The starting design is an antibody Fv that sits across the helices and loops of a bacterial HMA domain-containing protein from Pseudomonadota.

Target: MNIADIMLHVPADLSTKDRDNIERDIQGCDGVVSVHFSKVDAHLLEVAYDPQVVDSDTLRRHVAERGLAVSKIGL

Starting design: VH: QVQLQQPGAELVKPGASVKMSCKASGYDSTELDITWVKQRPGQGLEWIGDIQPIEGDANYNEKFKSKATLTVDTSSSTAYMQLRSLTSEDSAVYYCARPGPYGLSGQPGMAYWGQGTSVTVSS VL: DIVLTQSPVSLAVSLGQRATISCRASESVRSGNNNFMYWYQQKPGQAPKLLIYRASNLASGIPARFSGSGSRTDFTLTIHPVEADDVATYYCQQSLGLPKTFGGGTKLEIK

H: and L: mark the heavy and light chains, numbered sequentially rather than by an antibody scheme; unprefixed residues belong to the target. CDR-H3 lies over Glu65 to Leu68, CDR-H1 and CDR-H2 meet Arg60, and the light chain reaches Asp25, Asp30, Arg61 and His62. Every structure and effect on binding here comes from computation, not experiment. Each variant is compared with the best design so far, the template.

## Variant 1

We begin with H:Gln52→Asn in CDR-H2, where glutamine rests against Arg60 and hydrogen-bonds to the Val70 backbone. Predicted binding is essentially unchanged, and the template stays. The shorter amide keeps Arg60 but loses the hydrogen bond. New contacts from H:Ile54 and H:Glu55 along Val70 to Lys72 may compensate.

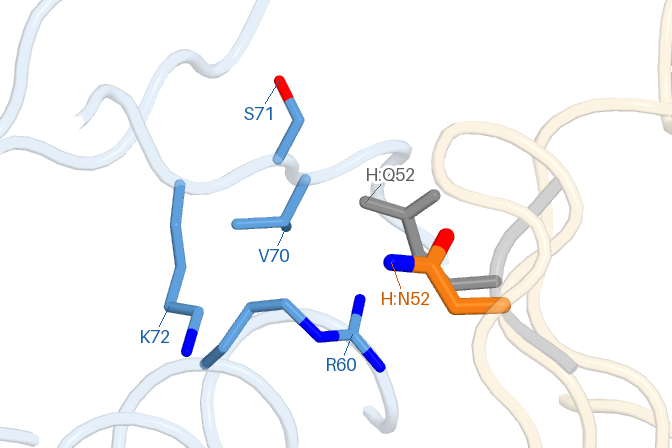
H:Gln52→Asn near Arg60 and Val70, with the old side chain gray, the new one orange and target residues blue. These views use one predicted model apiece and draw its polar contacts as dashes; the text follows the consensus of the predictions, so the two can differ.

## Variant 2

Next comes H:Asn59→His + H:Pro101→Ile. The CDR-H2 asparagine has no steady contact, and the CDR-H3 proline only grazes Gly67. This variant ranks worse. Histidine just brushes Asp57, isoleucine reaches nothing new, and H:Ile54 loses Ser71. Removing proline might loosen the loop, but we cannot separate the two effects.

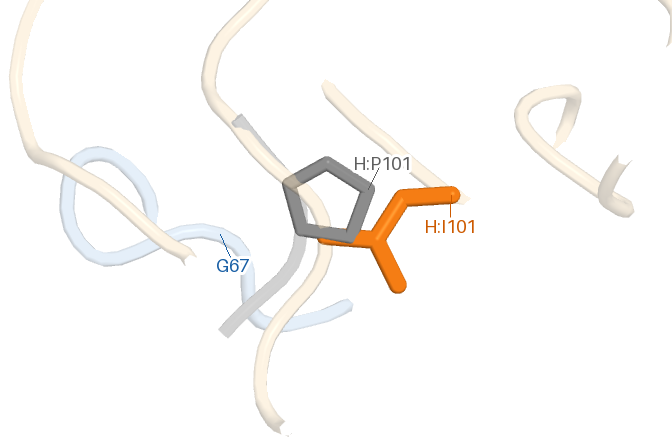
H:Pro101→Ile beside Gly67.

## Variant 3

Now take H:Gln52→Asn + H:Gly106→Trp + H:Pro108→Thr. The glutamine contacts Arg60 and Val70; in CDR-H3, the glycine skims Arg66 and the proline lies against Glu65 and Arg66. The result is a large predicted loss. No reliable binding pose emerges, so there are no contacts to explain it.

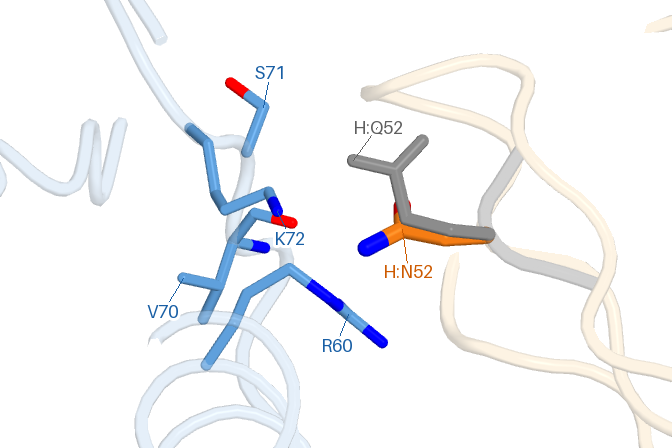
H:Gln52→Asn near Arg60 and Val70, overlaid on the template's pose.

## Variant 4

H:Gln52→Phe + L:Phe36→Val alters the same amide along with a CDR-L1 ring that leans on His62. The pair is predicted to destabilize the complex severely, leaving its arrangement uncertain. Phenylalanine may crowd the space by Arg60, or valine may be too short to cover His62.

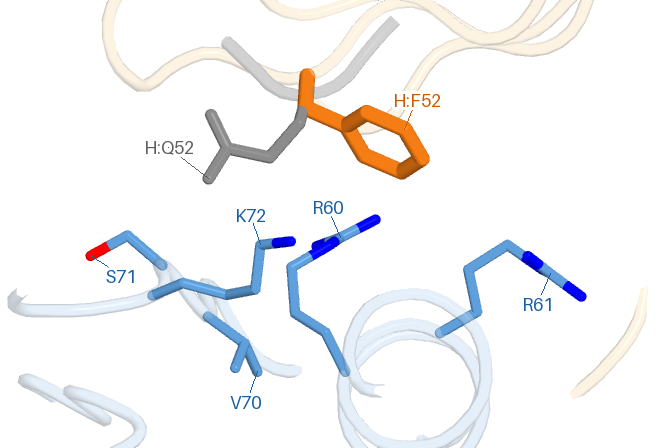
H:Gln52→Phe near Arg60, Arg61 and Val70, overlaid on the template's pose.

## Variant 5

Here we have H:Tyr102→Phe + H:Gly106→Trp + H:Pro108→Thr. The CDR-H3 tyrosine touches Leu14, Asp18, Arg66 and Leu68, and hydrogen-bonds to Asp18 and, through its backbone, Gly67. The glycine and proline sit by Arg66. The variant ranks far worse and cannot be placed with confidence. It shares two substitutions with variant 3, but neither variant isolates a cause.

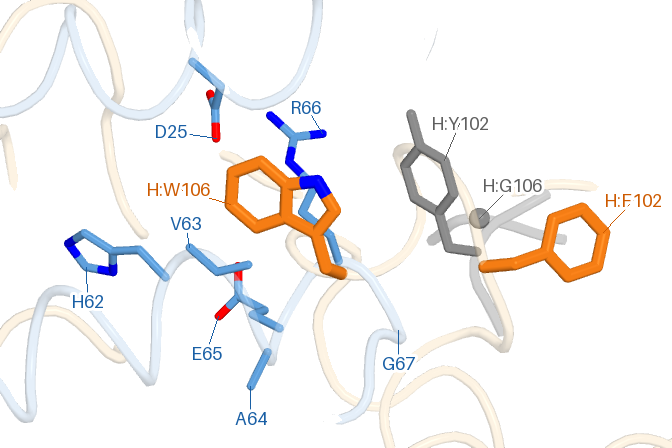
H:Tyr102→Phe + H:Gly106→Trp near Glu65, Arg66 and Gly67, overlaid on the template's pose.

## Variant 6

H:Gly100→Ile replaces a CDR-H3 glycine in faint contact with Arg66 and Gly67. This is predicted to diminish binding sharply, and no dependable pose remains. The loop may need glycine's backbone freedom, or simply lack room for a branched side chain.

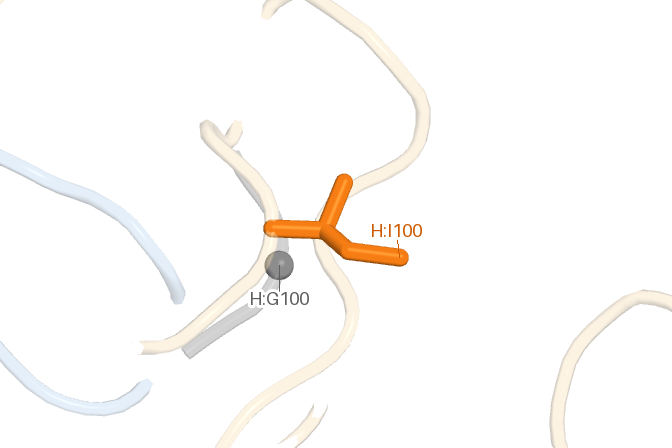
Close-up of H:Gly100→Ile, with no target residue near enough to draw.

## Variant 7

In CDR-L3, L:Gly97→Lys changes a residue with no lasting target contact. We get a predicted gain, and this becomes the template. The lysine makes no steady contact either, while H:Tyr102 picks up Ile22 and loses its hydrogen bond to Asp18. These contacts do not explain the gain; an effect on loop shape is possible.

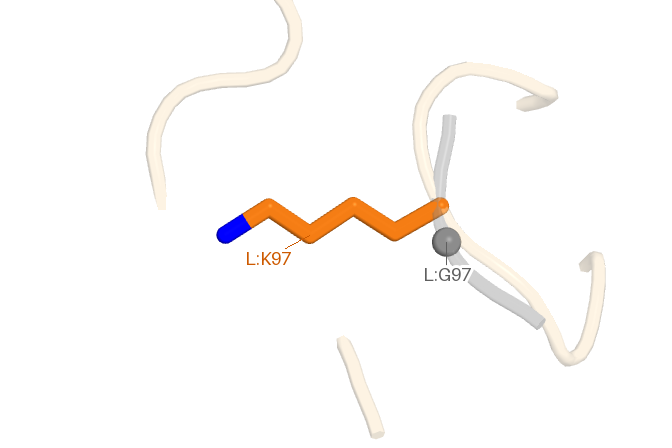
Close-up of L:Gly97→Lys, with no target residue near enough to draw.

## Variant 8

L:Arg54→Thr removes a CDR-L2 arginine that forms salt bridges with Asp25 and Glu65 but sits near the like-charged Arg66. The variant is predicted to bind more weakly and is set aside. Threonine loses steady contact with the target. The salt bridges apparently outweigh any repulsion from Arg66.

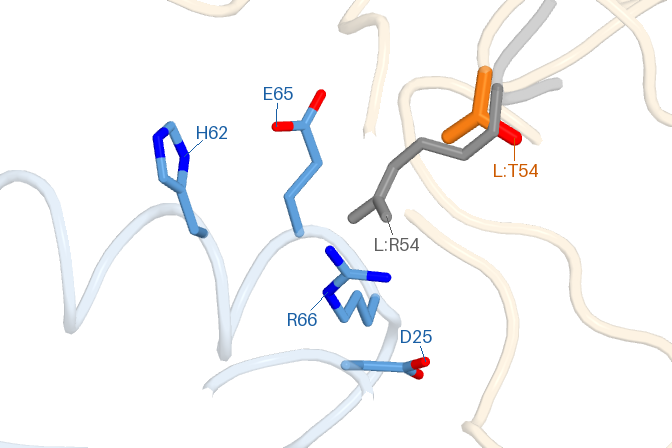
L:Arg54→Thr near Asp25, Glu65 and Arg66.

## Variant 9

Consider H:Ile54→Leu + H:Gly106→Trp. The CDR-H2 isoleucine covers Ala69, Val70 and Ser71, while the glycine now has no regular partner. Together they are predicted to boost binding, and both enter the template.

Leucine keeps the same neighbors. Tryptophan spreads over Asp18, Arg66, Gly67 and Leu68 and hydrogen-bonds to the Arg66 backbone, while H:Tyr102 bonds to Asp18 again and to the Ser15 backbone. The added aromatic surface plausibly helps, though neither substitution is tested alone.

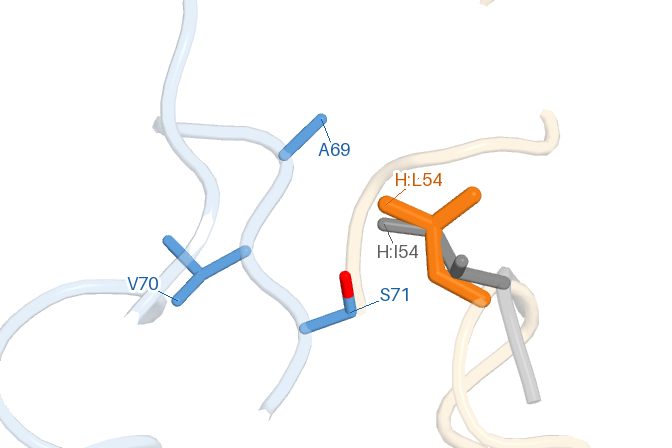
H:Ile54→Leu beside Ala69, Val70 and Ser71.

## Variant 10

H:Tyr102→Phe deletes just a hydroxyl, from a residue that lies against Asp13, Leu14, Asp18 and Leu68 and hydrogen-bonds to Ser15, Asp18 and Gly67. The predicted loss is large. The ring stays in place and the backbone bond to Gly67 survives, but the bonds to Ser15 and Asp18 vanish. This partly polar site seems to need a hydrogen-bonding group as well as a ring.

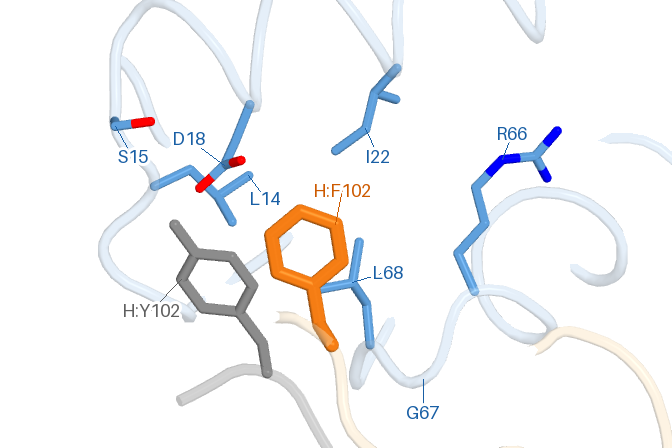
H:Tyr102→Phe among Leu14, Ser15, Asp18 and Leu68.

## Variant 11

We turn to H:Glu31→Leu + H:Gln52→Asn + H:Pro108→Thr. The CDR-H1 glutamate grazes Ala69, the glutamine now hydrogen-bonds to Arg60, and the proline rests on Glu65 and Arg66. This combination is predicted to bind more tightly, and all three are carried forward.

Leucine still only skims Ala69, asparagine touches Arg60 and bonds to the Val70 backbone, and threonine keeps proline's partners. H:Leu32 gains Ala69, and H:Trp106 shifts from Asp18 toward Asn21. No single substitution can claim the credit. Notice that the template now contains all of variant 3's substitutions, so their effect appears to depend on the surrounding sequence.

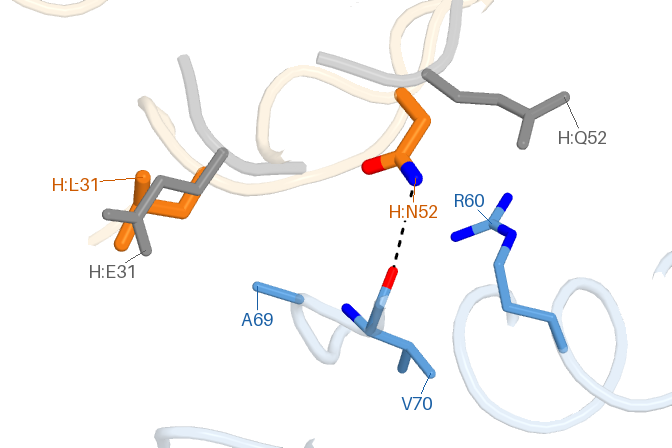
H:Gln52→Asn + H:Glu31→Leu near Arg60, Ala69 and Val70.

## Variant 12

H:Tyr102→Gln + L:Ser31→Trp changes the tyrosine bonded to Asp18 and a CDR-L1 serine bonded to the Asp30 backbone. It ranks much worse. Tryptophan keeps that backbone bond and adds Cys29, Val54, Thr58, Leu59 and His62, but glutamine retains only a glancing contact with Gly67. Vacating the tyrosine site probably costs more than the new packing can repay.

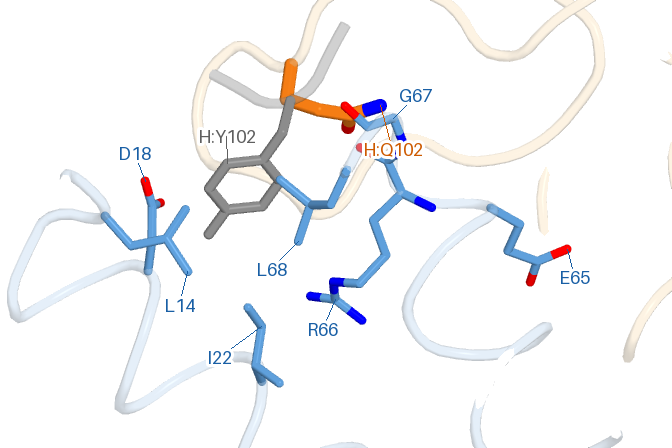
H:Tyr102→Gln near Leu14, Asp18, Gly67 and Leu68.

## Variant 13

Next is H:Leu54→Ile + H:Gly100→Ser + H:Tyr102→Ser. The leucine covers Pro11 and Ala69 to Ser71, the glycine brushes Arg66 and Gly67, and the tyrosine spans Leu14, Asp18 and Leu68. Predicted binding is greatly diminished. Isoleucine loses Pro11, and both serines make only faint contact. A hydroxyl without tyrosine's ring and reach seems insufficient, though the other substitutions may contribute.

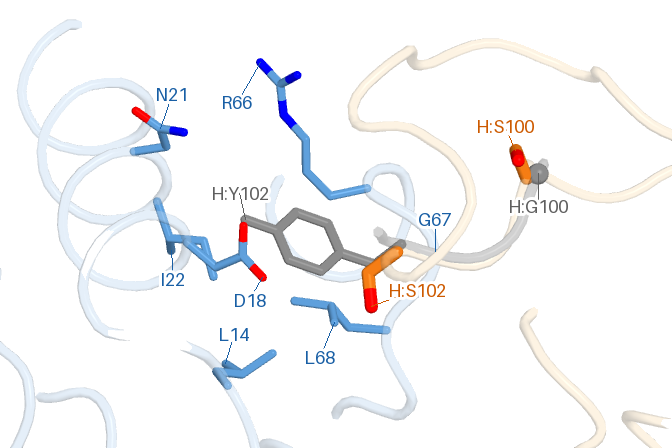
H:Tyr102→Ser + H:Gly100→Ser near Asp18, Arg66, Gly67 and Leu68.

## Variant 14

In H:Asp33→Gln + H:Gly100→Tyr + H:Trp106→Tyr, the CDR-H1 aspartate is salt-bridged to Arg60, the glycine borders Arg66 and Gly67, and the tryptophan covers Asn21, Ile22, Asp25 and Arg66. The complex is predicted to be strongly destabilized, with no trustworthy pose. Bulk at H:100 fits the result of variant 6, but the lost charge or smaller ring could also matter.

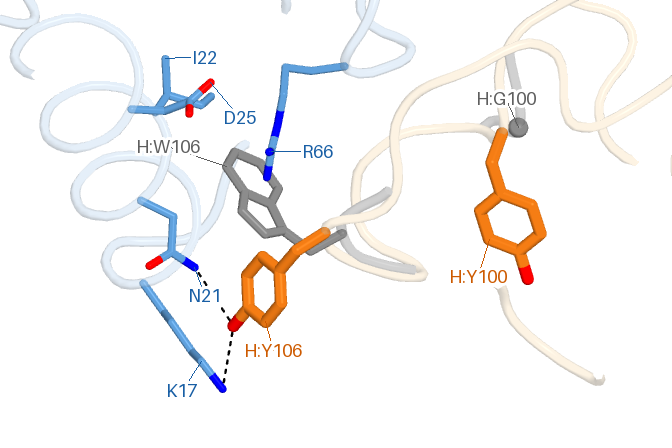
H:Trp106→Tyr + H:Gly100→Tyr near Asn21, Ile22, Asp25 and Arg66.

## Variant 15

L:Arg30→Gln + L:Leu98→Tyr replaces a CDR-L1 arginine that brushes Asp30 and a CDR-L3 leucine lying against Arg61. It brings a large predicted loss. Glutamine drifts out of contact, tyrosine still meets Arg61, and H:Leu54 loses Pro11. Weaker attraction to Asp30 might contribute, but such small contact changes hardly explain the size of the drop.

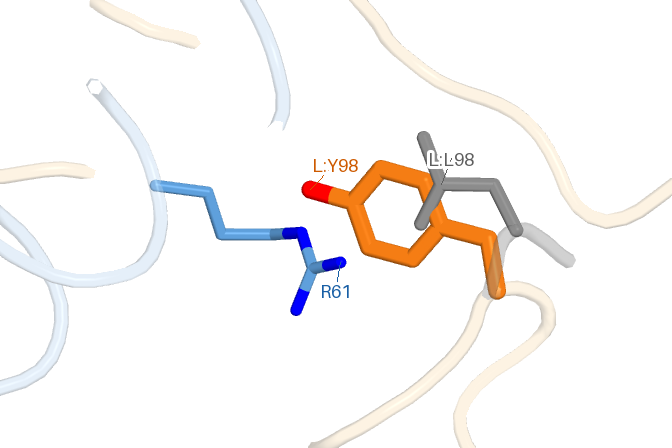
L:Leu98→Tyr beside Arg61.

## What the target wants

The best design is variant 11, which ranks far better than the start. It carries H:Glu31→Leu + H:Gln52→Asn + H:Ile54→Leu + H:Gly106→Trp + H:Pro108→Thr + L:Gly97→Lys.

Final design: VH: QVQLQQPGAELVKPGASVKMSCKASGYDSTLLDITWVKQRPGQGLEWIGDINPLEGDANYNEKFKSKATLTVDTSSSTAYMQLRSLTSEDSAVYYCARPGPYGLSWQTGMAYWGQGTSVTVSS VL: DIVLTQSPVSLAVSLGQRATISCRASESVRSGNNNFMYWYQQKPGQAPKLLIYRASNLASGIPARFSGSGSRTDFTLTIHPVEADDVATYYCQQSLKLPKTFGGGTKLEIK

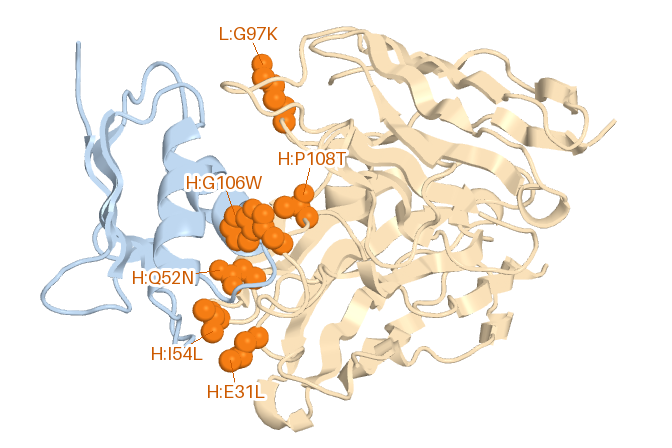
The final complex, with the target pale blue, the binder pale orange and side chains that differ from the start as orange spheres.

The predictions most clearly favor tyrosine at H:102, with its ring against Leu14 and Leu68 and its hydroxyl available to Asp18. They also favor glycine at H:100 and a positive charge at L:54, facing Asp25. Lysine is preferred to glycine at L:97, for reasons that remain unclear.

Evidence from combined substitutions supports tryptophan at H:106 over Asn21, Ile22 and Arg66, an aliphatic side chain at H:54 along Ala69 to Ser71, and an amide at H:52. The best model also keeps H:Asp33 paired with Arg60, L:Phe36 on His62 and L:Leu98 on Arg61, though none is tested alone.

The predictions argue against enlarging H:100, stripping the hydroxyl or ring from H:102, and neutralizing L:54. Extra hydrophobic surface appears useful only while those features stay intact.